# A nanobody against a flavin reductase-like protein

The starting design is a nanobody modelled against a flavin reductase-like domain-containing protein from Pseudomonadota.

Target: MEFDTRSLRDALGLFVTGVTVITARNEAGVPFGVTANSFNSVSMDPPLILWSLSRASRNVSAFKKAEHFCVHILRENQQELSRRFAMSDIDKFEGMEFEPGAGGVPILPGSAARLECRTYAQHDGGDHVIFLGEVIRIAADHDARPLLFHGGRYAVLSDTINS

Starting nanobody: QVQLQESGGGSVQAGGSLRLSCVASGSVSRIRVYDWYRQAPGKQRELVAGILDNDVVIYGDFVKGRFTISRDNAKNTVYLQMDSLKPEDTAVYYCAASDNVLSPGGYRYWGHGTQVTVSS

Backbone model:
């Protein structure tokens, strides 16, 4: 290899992303979820999205078995929710209100948008699993400003260029 | 490489106060977030409070306004002011730091912990 892991991580961090929380239920019906910034669109017909999860995650086995999941695109005031679902050693759903979505998956309030998905396919991504979902329901708040991730930290949108 | 050293733990009666400190040394300019966690015997470790490098603070649900996280960047120190302490606050309190607010995607560093004991 001609570069180290830190150099790769720093370079990848220059690519600004949104932030998502992805939720599902395990085989026992227990809700689980994770924060991810690996979300991207894939296809319009069928309507597909992707995201990836580290094989080291405690949630990867449950996501591999899930038939449904929900992608929540976070708004700029949801840094606490993002931090909560990024952590592995807390009860992420304690004291939290949520509604059932497609397949019974948890729908969290307050997101800028949510995409309820049926699991479409899974692919090997080295030390990650790539998940594809077919979008079967959507909700969006077109006035929402998204939570961003850049350089290892949260960010917010400024004004649009040439506004 | 970041080293974290907690202090300020001890024994106090219910209703009392303690102030924990966490001093960071080493590559501190890369730190994006400091957290306080706690773990009581036989219990899961849980988030007490966190402070981001933009000074946004996050508290665990059980805190309910009793604790305040703060920092002094000149001293590379993070504080946890704990007021109105209850016996259920008895635990080992850990300072943690990360160079990525979307952990586990970044490096995470832990202190050795400091014991807090609240007697009724």
């Amino acid at each position: 290899m001609e570069f180290d892991t830190r150099s790769l991580r720093d370079a990848l961090g220059l690519f600004v992303t949104g932030v998502t929380v992805i939720t599902a239920r395990n085989e026992a019906g227990v809700p689980f979820g994770v924060t991810a910034n690996s979300f991207n669109s894939v296809s319009m017909d069928p309507p597909l999205i992707l995201w990836s999860l580290s094989r080291a995650s405690r949630n990867v086995s449950a996501f591999k078995k899930a038939e449904h999941f929900c992608v929540h695109i976070l708004r700029e005031n949801q840094q606490e929710l993002s931090r909560r679902f990024a952590m592995s050693d807390i009860d992420k759903f304690e004291g939290m209100e949520f509604e059932p979505g497609a397949g019974g998956v948890p729908i969290l309030p307050g997101s800028a948008a949510r995409l309820e998905c049926r699991t479409y396919a899974q692919h090997d991504g080295g030390d990650h699993v790539i998940f594809l979902g077919e979008v079967i329901r959507i909700a969006a708040d077109h006035d929402a400003r998204p939570l961003l991730f850049h350089g290892g930290r949260y960010a917010v949108l400024s004004d649009t260029i040439n506004s | 490489q970041v080293q974290l050293q907690e202090s300020g733990g001890g024994s106090v009666q219910a209703g009392g106060s303690l102030r924990l400190s966490c001093v960071a040394s080493g590559s501190v300019s890369r730190i994006r977030v400091y957290d306080w966690y706690r773990q009581a015997p036989g219990k899961q470790r849980e988030l007490v409070a966190g402070i981001l490098d933009n000074d946004v603070v996050i508290y665990g649900d059980f805190v309910k306004g009793r604790f305040t996280i703060s920092r002094d960047n000149a001293k590379n120190t993070v504080y946890l002011q704990m007021d109105s302490l209850k016996p259920e606050d008895t635990a080992v309190y850990y300072c943690a730091a990360s160079d990525n607010v979307l952990s586990p995607g970044g490096y995470r560093y832990w202190g050795h912990g400091t014991q807090v004991t609240v007697s009724s």

Numbering is sequential along each chain. The nanobody's CDR3 lays V101 and L102 against the target's F149 and Y154. Around them, binder D35, R45, D53 and D61 form salt bridges with target R83, D89, R153 and R84, respectively.

All structures and binding outcomes here are computed, and none has been measured. Each variant is compared with the template, the best design so far.

## Y59->L and L102->Q

This pair is predicted to be very damaging. The variant has no reliable placement on the target. In the template, CDR2's Y59 only grazes target E80, while L102 nestles among target V19, N37, F149 and Y154. A polar amide in that largely hydrophobic pocket is the likelier problem, though neither change is isolated.

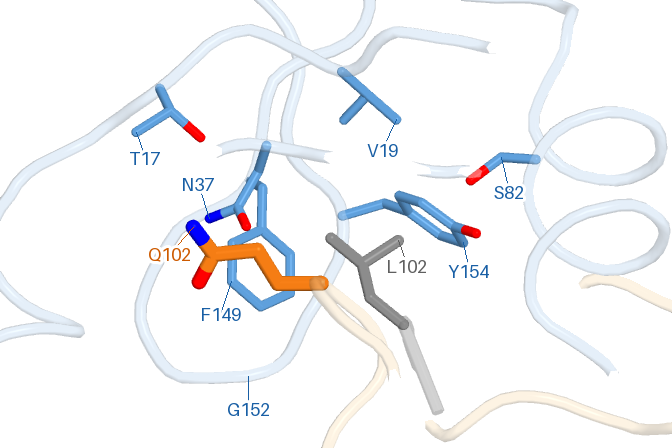
L102->Q overlaid on the earlier pose, with the old side chain gray, the new one orange, and target residues including V19, F149 and Y154 blue. In every panel, a dashed line is a polar contact in that particular model; only those that persist from model to model count as bonds in the text.

## N54->R and Y107->G

The modelled interaction gets much weaker, and the binding position becomes uncertain. N54 in CDR2 has only slight contact with target Q79, and Y107 in CDR3 rests against target R9. Glycine removes that ring and arginine adds bulk and charge; either could be responsible.

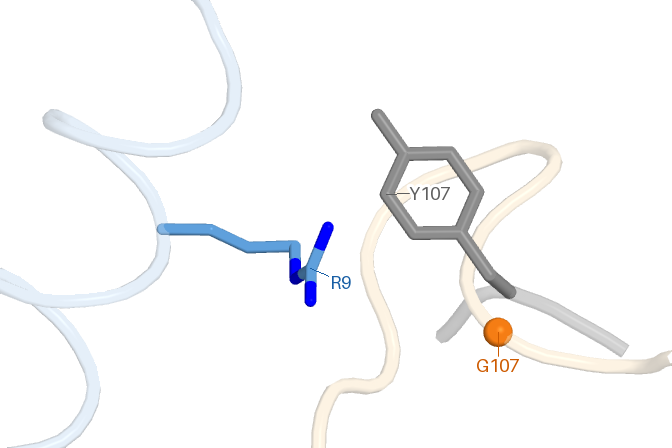
Y107->G overlaid on the earlier pose, beside target R9.

## D35->S and Y107->I

These changes are computed to be strongly unfavorable, leaving no dependable pose. Serine cannot reproduce the salt bridge from CDR1's D35 to target R83. That is a plausible cost, but Y107's contact with target R9 is altered too.

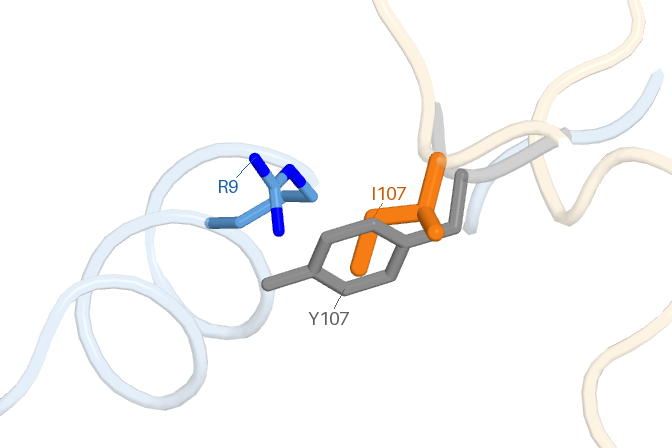
Y107->I beside target R9.

## V101->N and Y107->Q

Together these are expected to reduce affinity sharply, and no convincing complex emerges. Besides replacing the ring beside target R9, they make position 101 polar. V101 lies against target F149, R153 and Y154 and makes a backbone hydrogen bond with G152, so asparagine may suit this sheltered site poorly.

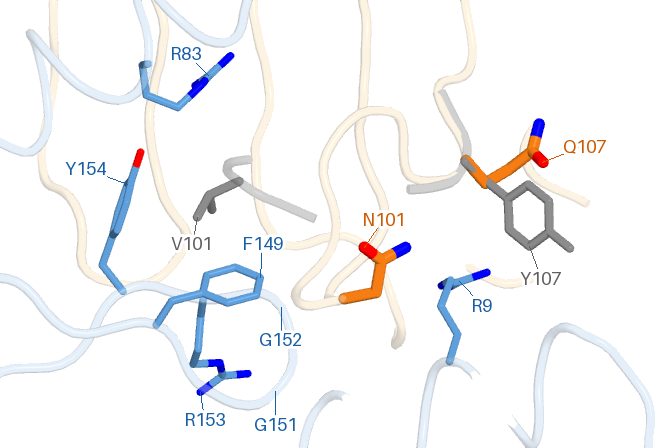
V101->N and Y107->Q overlaid on the earlier pose, with target R9, F149, G152 and Y154.

## R32->L and Y107->F

This combination is predicted to be tolerated, with no clear gain, so the template stays. Leucine in CDR1 removes a positive charge beside target R153 and touches both G152 and R153. F107 keeps the contact with target R9 and adds R6, suggesting that the tyrosine hydroxyl is dispensable.

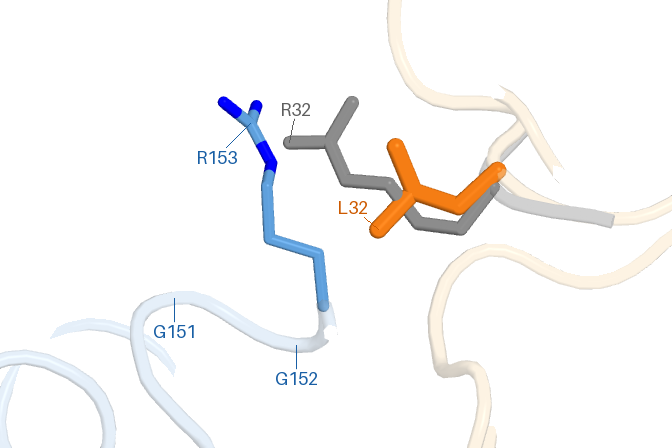
R32->L beside target G151, G152 and R153.

## G105->Q

This CDR3 change is expected to enhance affinity, and the variant becomes the template. Glycine skims target R9, whereas glutamine lightly brushes M87 and S88. Elsewhere, binder R32 gains contact with target G152, while binder R45 and I58 lose their contacts with D89 and E80. These shifts do not clearly explain the gain.

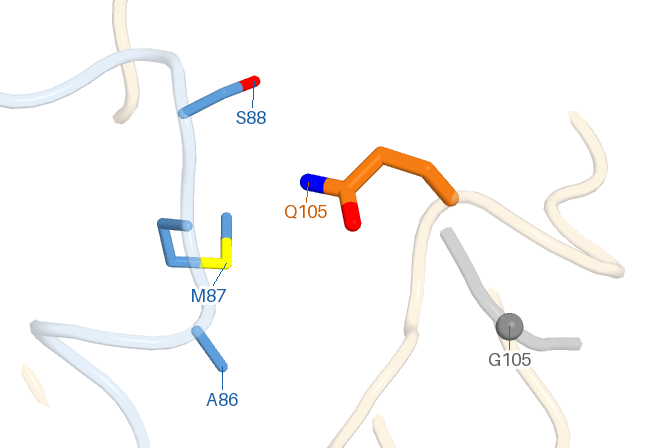
G105->Q near target A86, M87 and S88, with the old binder overlaid on the new pose.

## Y107->N

The change is predicted to be harmless but no improvement, and is not kept. Asparagine hydrogen-bonds to target R9 instead of leaning against it, and binder R45 regains its salt bridge with target D89. A ring therefore seems optional at 107 in this template.

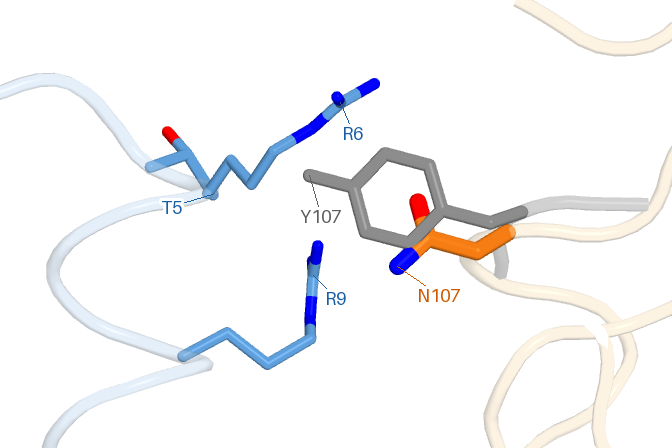
Y107->N beside target T5, R6 and R9.

## R32->Y and L52->V

The modelled interaction is about as strong as before, and the template stands. Y32 still contacts target G152 and R153, shedding both the like charge and a hydrogen bond to G151's backbone. In CDR2, the shorter V52 retains target R83 but loses Y154. Both positions appear to have some latitude.

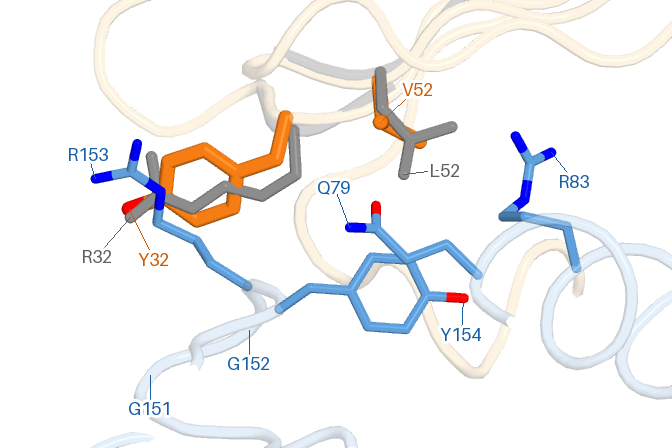
R32->Y and L52->V with target R83, G152, R153 and Y154.

## N100->L and L102->T

This CDR3 pair is predicted to be very harmful, and the nanobody cannot be placed with confidence. Both original residues touch target F149, and L102 also reaches N37 and Y154. Shorter, more polar threonine may underfill that pocket, although leucine at 100 could also contribute.

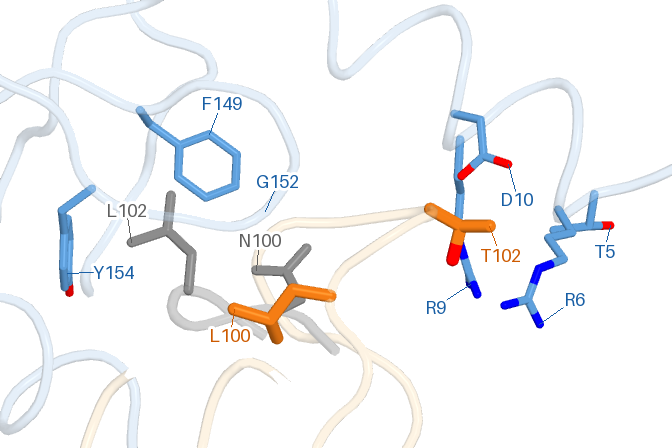
N100->L and L102->T overlaid on the earlier pose, with target F149, G152 and Y154.

## L52->T and P104->A

These changes are computed to be favorable, and both enter the template. Each residue actually withdraws: T52 only grazes target R83 and Y154, and A104 lacks even proline's faint contacts with R83, A86 and M87. However, binder V101 gains a backbone hydrogen bond to target R83, and Q105 gains a hydrogen bond to target N37. The smaller residues may let CDR3 settle better, outweighing a lost bond between binder N54 and target Q79.

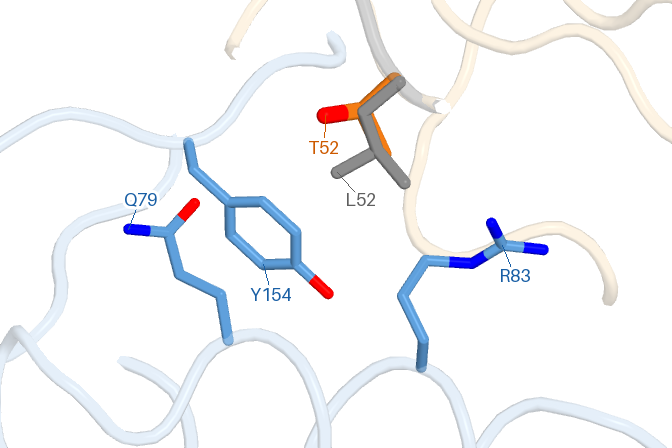
L52->T near target Q79, R83 and Y154.

## V57->T and A104->S

This pair is predicted to be tolerated without benefit, and is set aside. T57 in CDR2 skims target E80 as valine does, and S104 just reaches target A86. The new hydroxyls find no hydrogen-bond partner on the target.

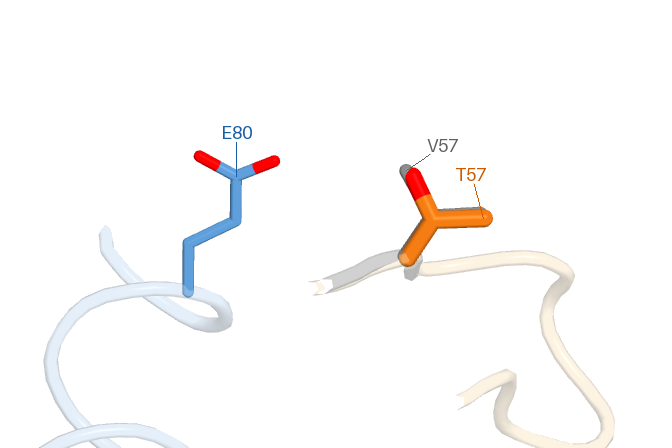
V57->T beside target E80.

## V33->A, V57->T, N100->S and S103->P

The modelled interaction gets stronger, and all four are carried forward. Positions 33 and 57 remain marginal, near target R83 and E80, while S100 eases away from target F149. P103 trades serine's hydrogen bond to target R83 for nonpolar contact with M87.

Binder L47, in the framework, gains a backbone hydrogen bond with target D89, L102 reaches T35, and N54 bonds to Q79 again, though R32 loses its bond to G151. Proline may brace CDR3, but no single change can be credited.

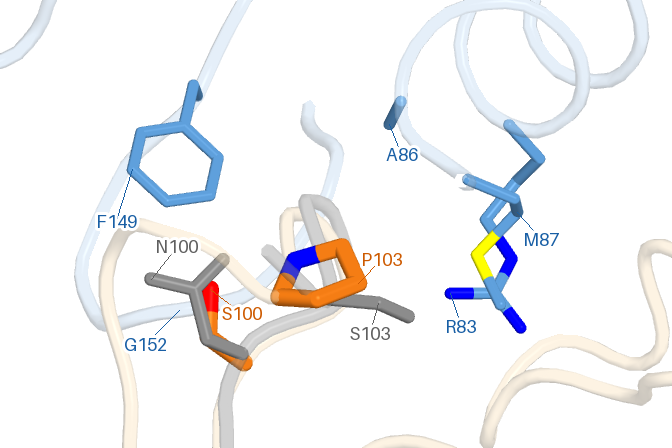
S103->P and N100->S with target R83, M87, F149 and G152.

## L102->Y

This single change is expected to reduce affinity greatly. Tyrosine keeps target T35, F149 and Y154, adds A86 and hydrogen-bonds to S82, but loses N37. Binder Q105 also loses close contact with target N37 and F149, and L47 loses its backbone bond with D89. The ring is probably too large, displacing its neighbors at a cost the new contacts cannot repay.

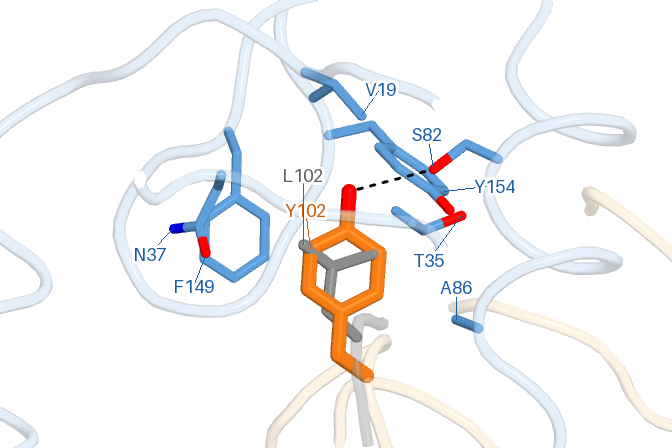
L102->Y among target T35, N37, S82, F149 and Y154.

## I58->L and D99->E

The pair is predicted to be advantageous and joins the template. In CDR2, I58 touches only target R83, whereas leucine also reaches R84 and I90. In CDR3, E99 preserves aspartate's salt bridge with target R6. Leucine's broader fit against I90 and the arginine stems is the more visible explanation, though it is not tried alone.

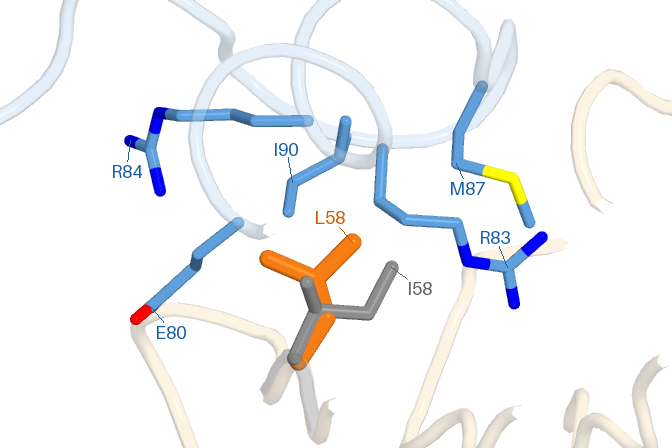
I58->L among target R83, R84 and I90.

## R32->S, A33->Y, D35->Q and V101->W

This set is computed to be highly unfavorable, with no trustworthy pose. It shortens R32 beside target R153, enlarges A33 near target R83, and removes the charge D35 offers R83. It also puts tryptophan where valine fits against target F149 and Y154. Crowding and the lost salt bridge are plausible causes that cannot be separated.

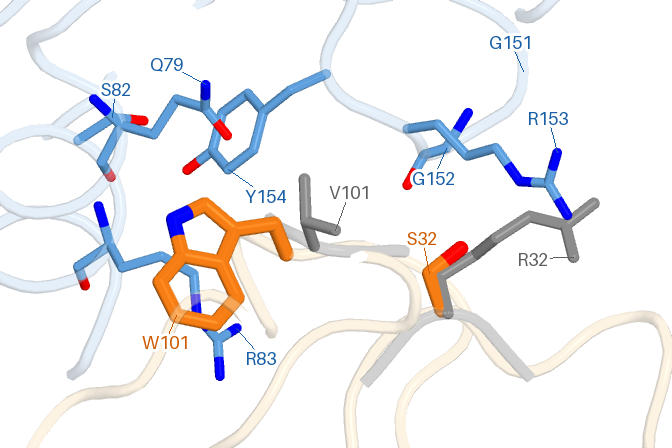
V101->W and R32->S overlaid on the earlier pose, with target R83, G152, R153 and Y154.

## L58->F and Q105->A

These changes are predicted to be severely damaging. F58 keeps target R84 and I90 but exchanges R83 for E80. A105 still touches target F149 but cannot hydrogen-bond to N37. Binder L47 and T52 also lose their links to target D89 and R83, suggesting a wider disturbance that either change could cause.

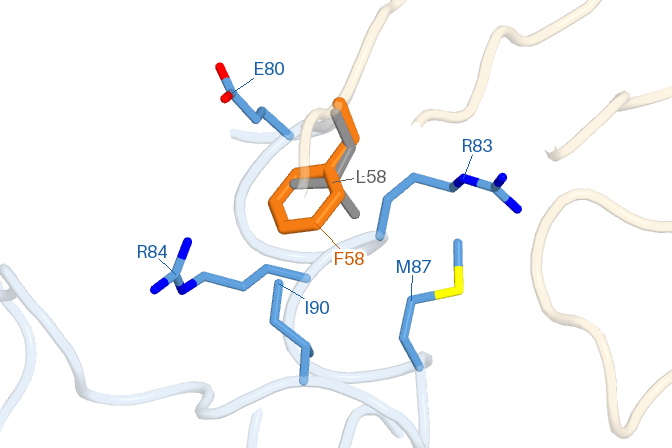
L58->F among target E80, R83, R84 and I90.

## The resulting design

The best design carries V33->A, L52->T, V57->T, I58->L, D99->E, N100->S, S103->P, P104->A and G105->Q. Its predicted binding is far better than the start's, and its interface is modelled with confidence.

Final nanobody: QVQLQESGGGSVQAGGSLRLSCVASGSVSRIRAYDWYRQAPGKQRELVAGITDNDVTLYGDFVKGRFTISRDNAKNTVYLQMDSLKPEDTAVYYCAASESVLPAQGYRYWGHGTQVTVSS

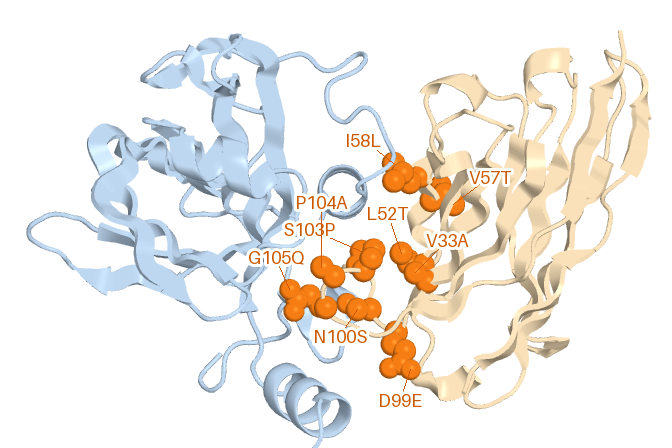
The final complex, with the target pale blue, the binder pale orange and the changed side chains as orange spheres.

## What this target wants

The predictions favor moderately sized aliphatic residues at binder 101 and 102, against target F149 and Y154. The best-scoring arrangement supports them with proline at 103 against target M87, glutamine at 105 bonding to N37, and leucine at 58 beside I90.

Around this core, the favored designs keep complementary charges: binder acids at 35, 53, 61 and 99 face target R83, R153, R84 and R6, and binder R45 faces D89. Positions 32, 52, 57, 104 and 107 each accept some variety.

The clearest thing to avoid is tyrosine at 102. Polar residues at 101 or 102, large rings at 58 or 101, and loss of the acid at 35 also look risky, though each appears only alongside other changes.